The binder covers a patch of strands and loops on a lipocalin-like domain-containing protein from Gemmatimonadota. The strands offer small and aliphatic side chains, while the loops add a methionine, polar and charged groups, and exposed backbone. Every structure and binding outcome here is computed, and none is measured.

The target sequence is: MRRYVAALALSALSALACAKKEQPAADSAAMAPAPAAMTDADFSGTWTGMAKLAGTDSVIAHWTQVCGGGTCLGTSVEAPDTVKSTYAIEADSSHGVTSPYVDKAMGGARVVDHWIARVSGGTVQGHGWFVLADKPDSVVARYTFEGTRK

The starting binder, a helical minibinder of 91 residues, is: SEEEEEEAIGLIRQQIRNIRENPKFYNRDKQLLMQEVVKNIIKQFIKDPKSQKKLLKAIEEEIKEAKSKKAKEKLKELKKVIEEAIKELSQ

The binder's first helix lies against target Gly107, Ala109, Leu132 and Lys135. Its second helix runs from target Ser58 and Ile60 past Met106 to Val140 and Ser138. Each candidate is made from the running best and compared with it, and all changes are to the binder.

We begin with D29F and E36M, in the second helix. Asp29 hydrogen-bonds to target Ser58 and touches Val59, while Glu36 rests against target Leu53 and Ala141. The modelled interaction gets much weaker. Phe29 reaches target Leu8, Ile60 and Glu78, Met36 keeps the glutamate's partners, and binder Leu33 loses target Ile60. The ring may crowd out its neighbour, though either change could be responsible.

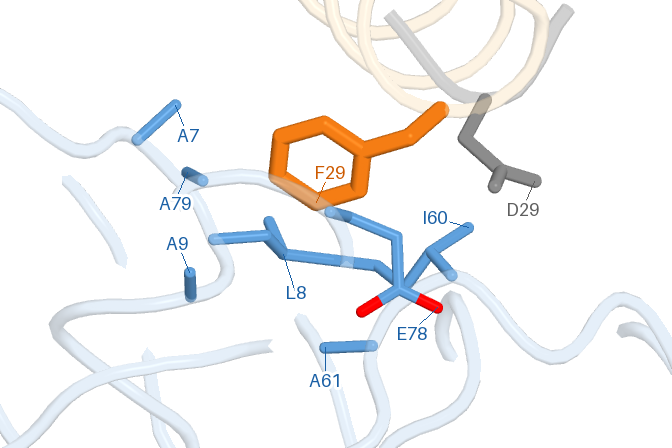
D29F near target Leu8, Ile60 and Glu78, with the old binder laid onto the new pose (old side chain gray, new orange, target blue). Only one of the repeated predictions is pictured each time, with dashes for its possible hydrogen bonds; the discussion ignores those that don't recur across predictions.

Next come Q14G and Q15N, in the first helix. Gln14 only grazes target Gly107, whereas Gln15 lies against it and hydrogen-bonds to the backbone of target Met106. Predicted binding stays about level. The shorter Asn15 keeps the Gly107 contact without the hydrogen bond, which suggests that this bond is dispensable.

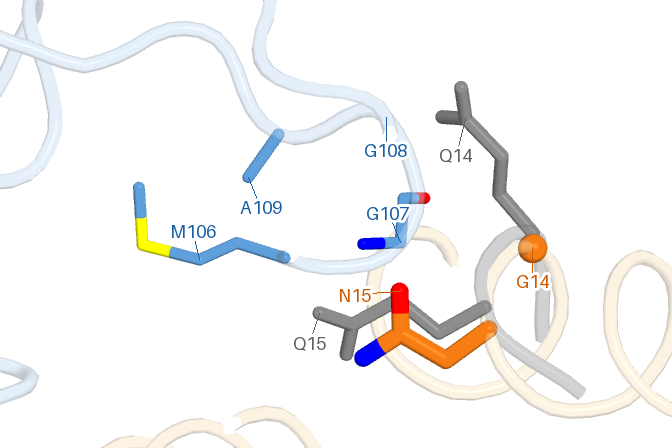
Q14G and Q15N beside target Met106, Gly107, Gly108 and Ala109.

The following candidate combines Y26F and D29P. Tyr26, in a loop, touches target Gly107 and hydrogen-bonds to the backbone of target Lys104; Asp29 sits on target Ser58 and Val59. This design is expected to be a stronger binder and becomes the running best. Phe26 has no steady partner in this model, but Pro29 meets target Ile60 and Glu78. Binder Leu32 now touches target Ser58, and binder Gln44 hydrogen-bonds to target Ser138. Proline often suits the start of a helix and may reach these partners without phenylalanine's bulk, but its effect cannot be separated from that of Y26F.

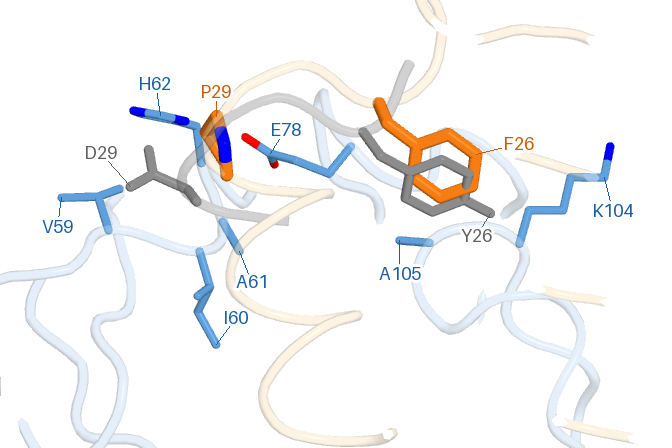
Y26F and D29P with target Ile60, Glu78, Lys104 and Ala105.

With E2K and L32A, we replace Glu2, which has no steady partner, and Leu32, which touches target Ser58. The predicted stability of the complex hardly moves. Lys2 also stays clear of the target, and Ala32 only brushes its surroundings, so the leucine's contact probably contributes little.

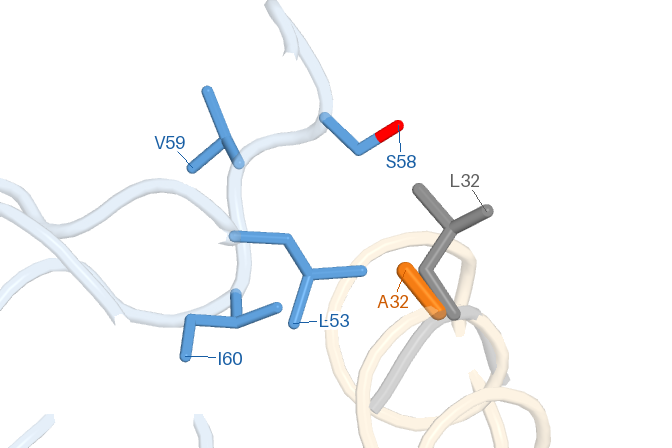
L32A facing target Leu53, Ser58, Val59 and Ile60.

Now consider Q14T and E36V. Gln14 makes no lasting contact in the running best, and Glu36 lies against target Leu53 and Ala141. The pair is predicted to destabilize the complex. Thr14 touches target Gly107, Val36 keeps both partners, and binder Leu32 loses target Ser58. These contacts do not explain the decline, although both new residues are β-branched and tend to fit helices less well.

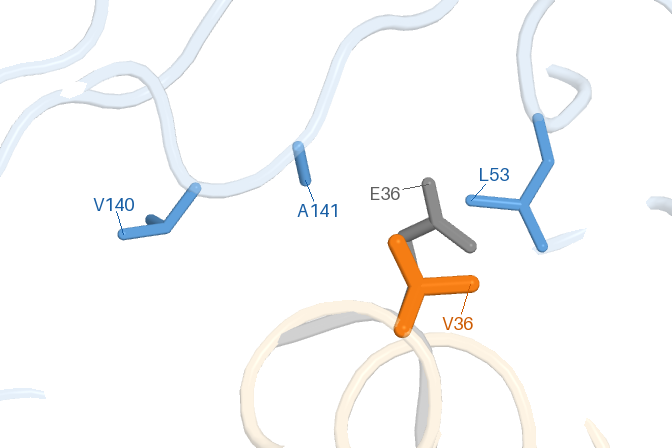
E36V beside target Leu53, Val140 and Ala141.

Another candidate carries E36D and F45W. Glu36 contacts target Leu53 and Ala141, and Phe45 sits against target Leu132, Lys135 and Ser138. A much weaker binder is expected. The model cannot place it reliably, so there are no new contacts to read. Aspartate may be too short or tryptophan too large.

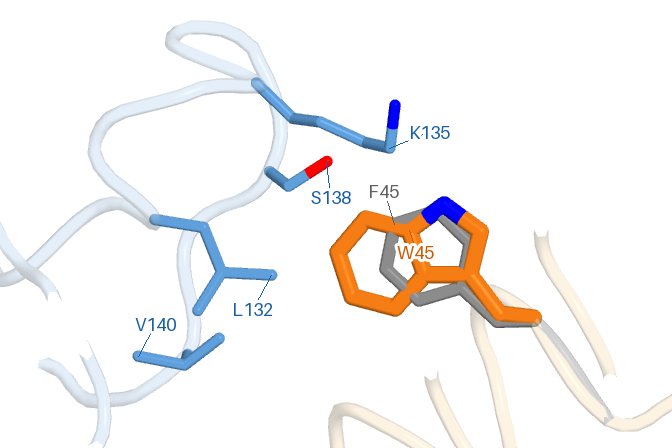
F45W near target Leu132, Lys135, Ser138 and Val140, with the variant laid onto the earlier design's pose.

Back in the first helix, we try Q15M and N18S. Gln15 touches target Gly107 and bonds to the Met106 backbone, while Asn18 just skims Gly107. The modelled interaction gets stronger, and this candidate takes over as the running best. Neither new side chain makes much contact. However, binder Gln14 now hydrogen-bonds to the backbone of target Gly107 and Gly108, and binder Met34 meets target Met106. Glycines leave their backbone accessible, and the two changes together may let the helix settle against it.

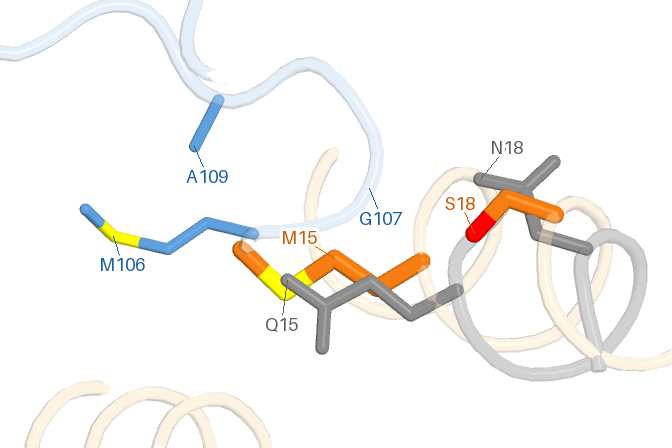
Q15M and N18S near target Met106, Gly107 and Ala109.

We turn to Q44L and K80E. Gln44 hydrogen-bonds to target Ser138 and the backbone of Val139; Lys80, in the fourth helix, has no steady partner. Expected binding is essentially unchanged. Leu44 gives up both bonds but rests on Ser138, and Glu80 stays off the target. Nonpolar contact can apparently stand in for the polar bonds here.

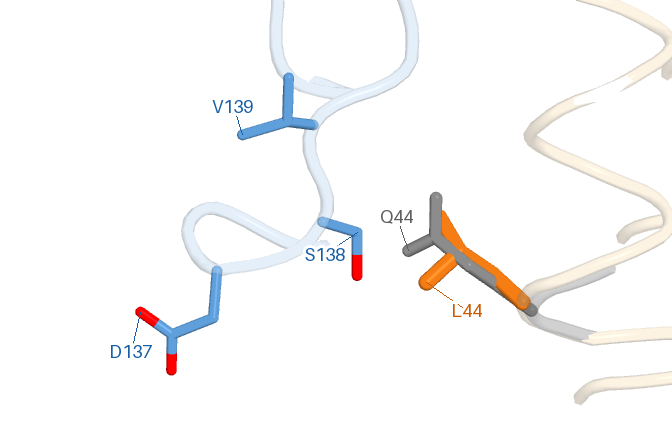
Q44L with target Asp137, Ser138 and Val139.

The next changes are E36K and N40D. Glu36 touches target Leu53 and Ala141, and Asn40 both contacts target Val140 and hydrogen-bonds to its backbone. They are predicted to destabilize the complex greatly. Lys36 keeps only Leu53, Asp40 loses the hydrogen bond, and several other contacts along the helix disappear. Unlike asparagine, a charged aspartate cannot donate a side-chain hydrogen bond, which may account for part of the loss.

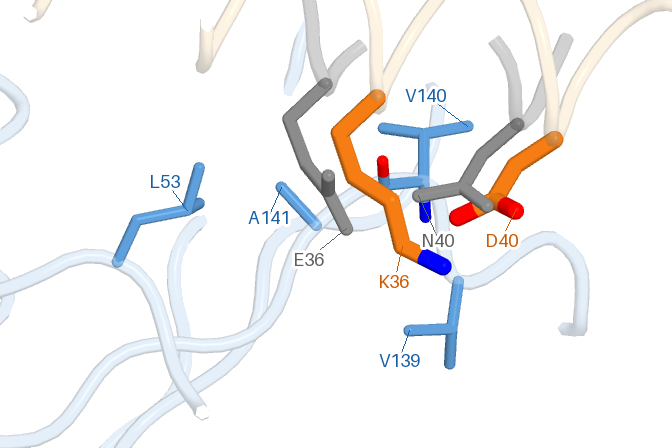
E36K and N40D against target Leu53, Val139, Val140 and Ala141.

In another pairing, K30M accompanies N40D. Lys30 lies against target Glu78 and Ala105, and Asn40 holds the Val140 backbone. The modelled interaction gets far weaker, and no dependable bound arrangement emerges. Two large losses now share N40D, which casts suspicion on it, although removing the positive charge near Glu78 could also contribute.

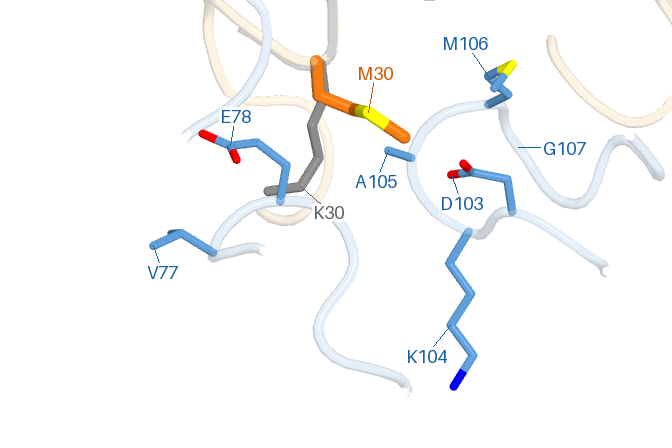
K30M near target Glu78, Lys104 and Ala105, with the variant laid onto the earlier design's pose.

E4Q and F45Y alter two residues that touch target Lys135, with Phe45 also contacting target Ser138. The candidate is expected to bind about as well as the running best. Gln4 retains its contact, and Tyr45 keeps both partners while adding a hydrogen bond to Ser138. There seems to be room for a hydroxyl, without an evident benefit.

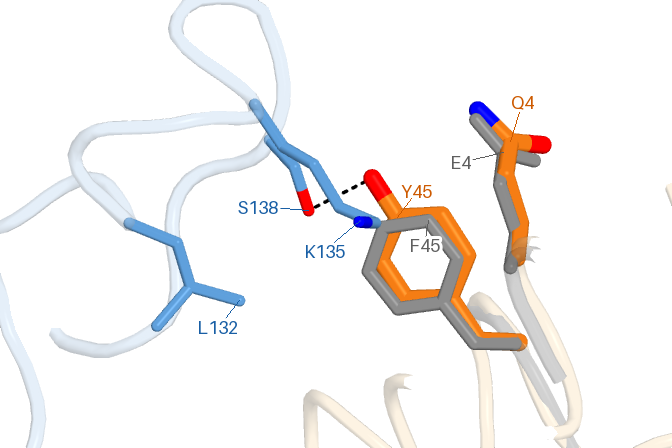
E4Q and F45Y beside target Leu132, Lys135 and Ser138.

Then come K30Y and F45D, replacing the lysine on target Glu78 and Ala105 and the ring on target Lys135 and Ser138. This design is expected to be a weaker binder. Tyr30 keeps both partners and bonds to the Glu78 backbone. Asp45 forms a salt bridge with Lys135, but binder Glu7 loses its own salt bridge to that lysine, and binder Glu4 loses contact with it. Trading one ion pair for another may not repay the loss of the ring, though K30Y could share the blame.

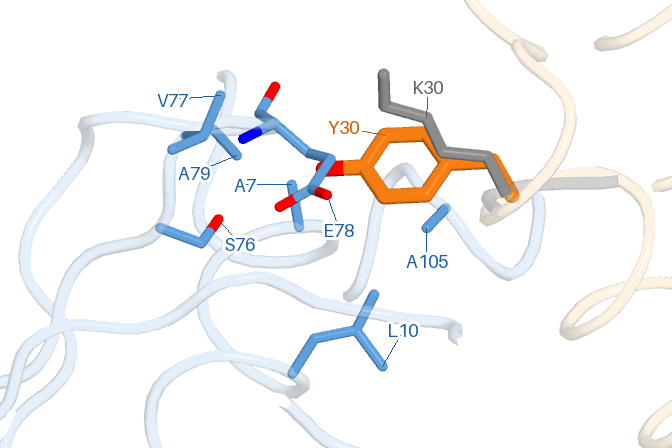
K30Y near target Val77, Glu78, Ala79 and Ala105.

E4Y and E7L remove both of those glutamates, Glu4 touching target Lys135 and Glu7 forming the salt bridge. The modelled interaction holds roughly steady. Tyr4 lies against target Asp134 and Lys135 and hydrogen-bonds to Asp134, while Leu7 finds no lasting partner. Either the salt bridge is worth little or the tyrosine compensates.

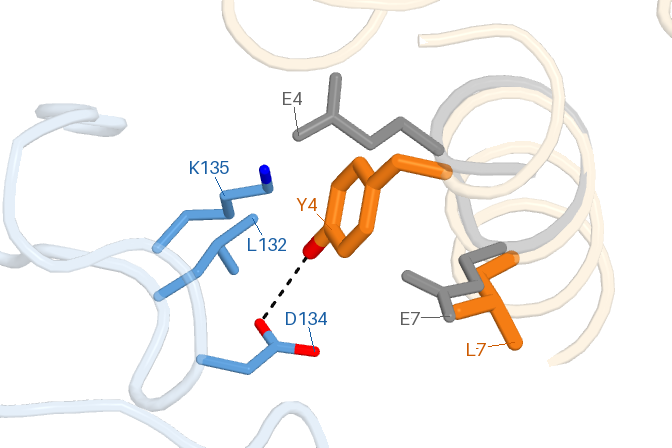
E4Y and E7L with target Leu132, Asp134 and Lys135.

Consider L11M together with F45Y. Leu11 contacts target Ala109 and Leu132, and Phe45 contacts target Lys135 and Ser138. No appreciable shift in stability is predicted. Met11 keeps only Leu132, but binder Met15 picks up Ala109 and Gly107, perhaps making up the difference. Tyr45 again bonds to Ser138.

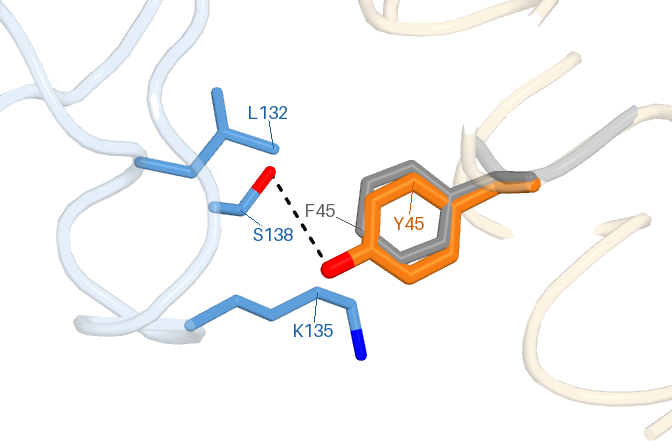
F45Y against target Leu132, Lys135 and Ser138.

K30N and V37Y replace Lys30, on target Glu78 and Ala105, and Val37, on target Met106 and Val140. Predicted binding remains much the same. Asn30 bonds to the Glu78 backbone, so a positive charge there appears optional. Tyr37 keeps the valine's partners, adds target Ala105, Phe130 and Ala141, and hydrogen-bonds to target Asp103. Binder Leu33 loses Met106 and Gln14 loses its Gly108 bond, which may offset these gains.

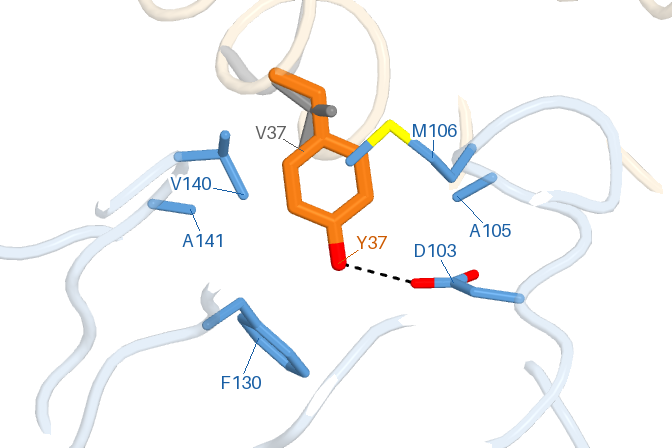
V37Y among target Asp103, Ala105, Met106, Phe130, Val140 and Ala141.

The best design overall carries Y26F, D29P, Q15M and N18S. It is expected to be a far stronger binder than the starting design, and its interface is predicted with confidence.

Its sequence is: SEEEEEEAIGLIRQMIRSIRENPKFFNRPKQLLMQEVVKNIIKQFIKDPKSQKKLLKAIEEEIKEAKSKKAKEKLKELKKVIEEAIKELSQ

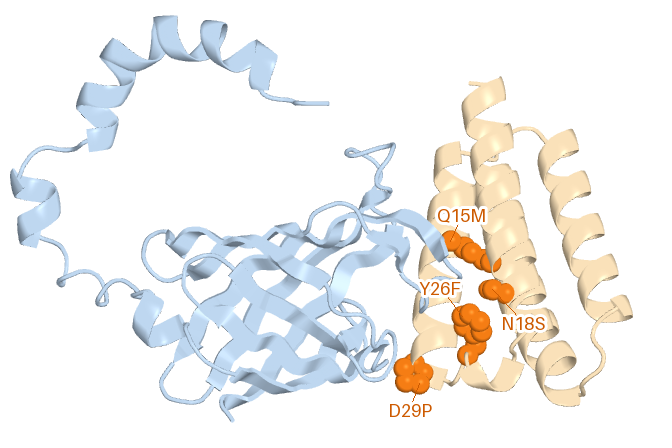
The whole final complex, with the target pale blue, the binder pale orange and the changed side chains as orange spheres.

For this target, the predictions favor a nonpolar centre, with binder Leu33, Met34 and Val37 around target Met106 and Leu11 against target Leu132. Hydrogen bonds to the target's backbone flank it, from Asn40 to Val140 and from Gln14 to Gly107 and Gly108. The models also favor Pro29 paired with Phe26, Met15 paired with Ser18, and phenylalanine or tyrosine at 45, beside target Lys135. Glutamate is the safest choice at 36, since every candidate replacing it is predicted to bind more weakly, although its contacts do not show why. Positions 4, 7, 32 and 44 appear more forgiving. The substitutions to avoid are aspartate at 40, phenylalanine at 29, and tryptophan or aspartate at 45, bearing in mind that each appears only alongside a second change.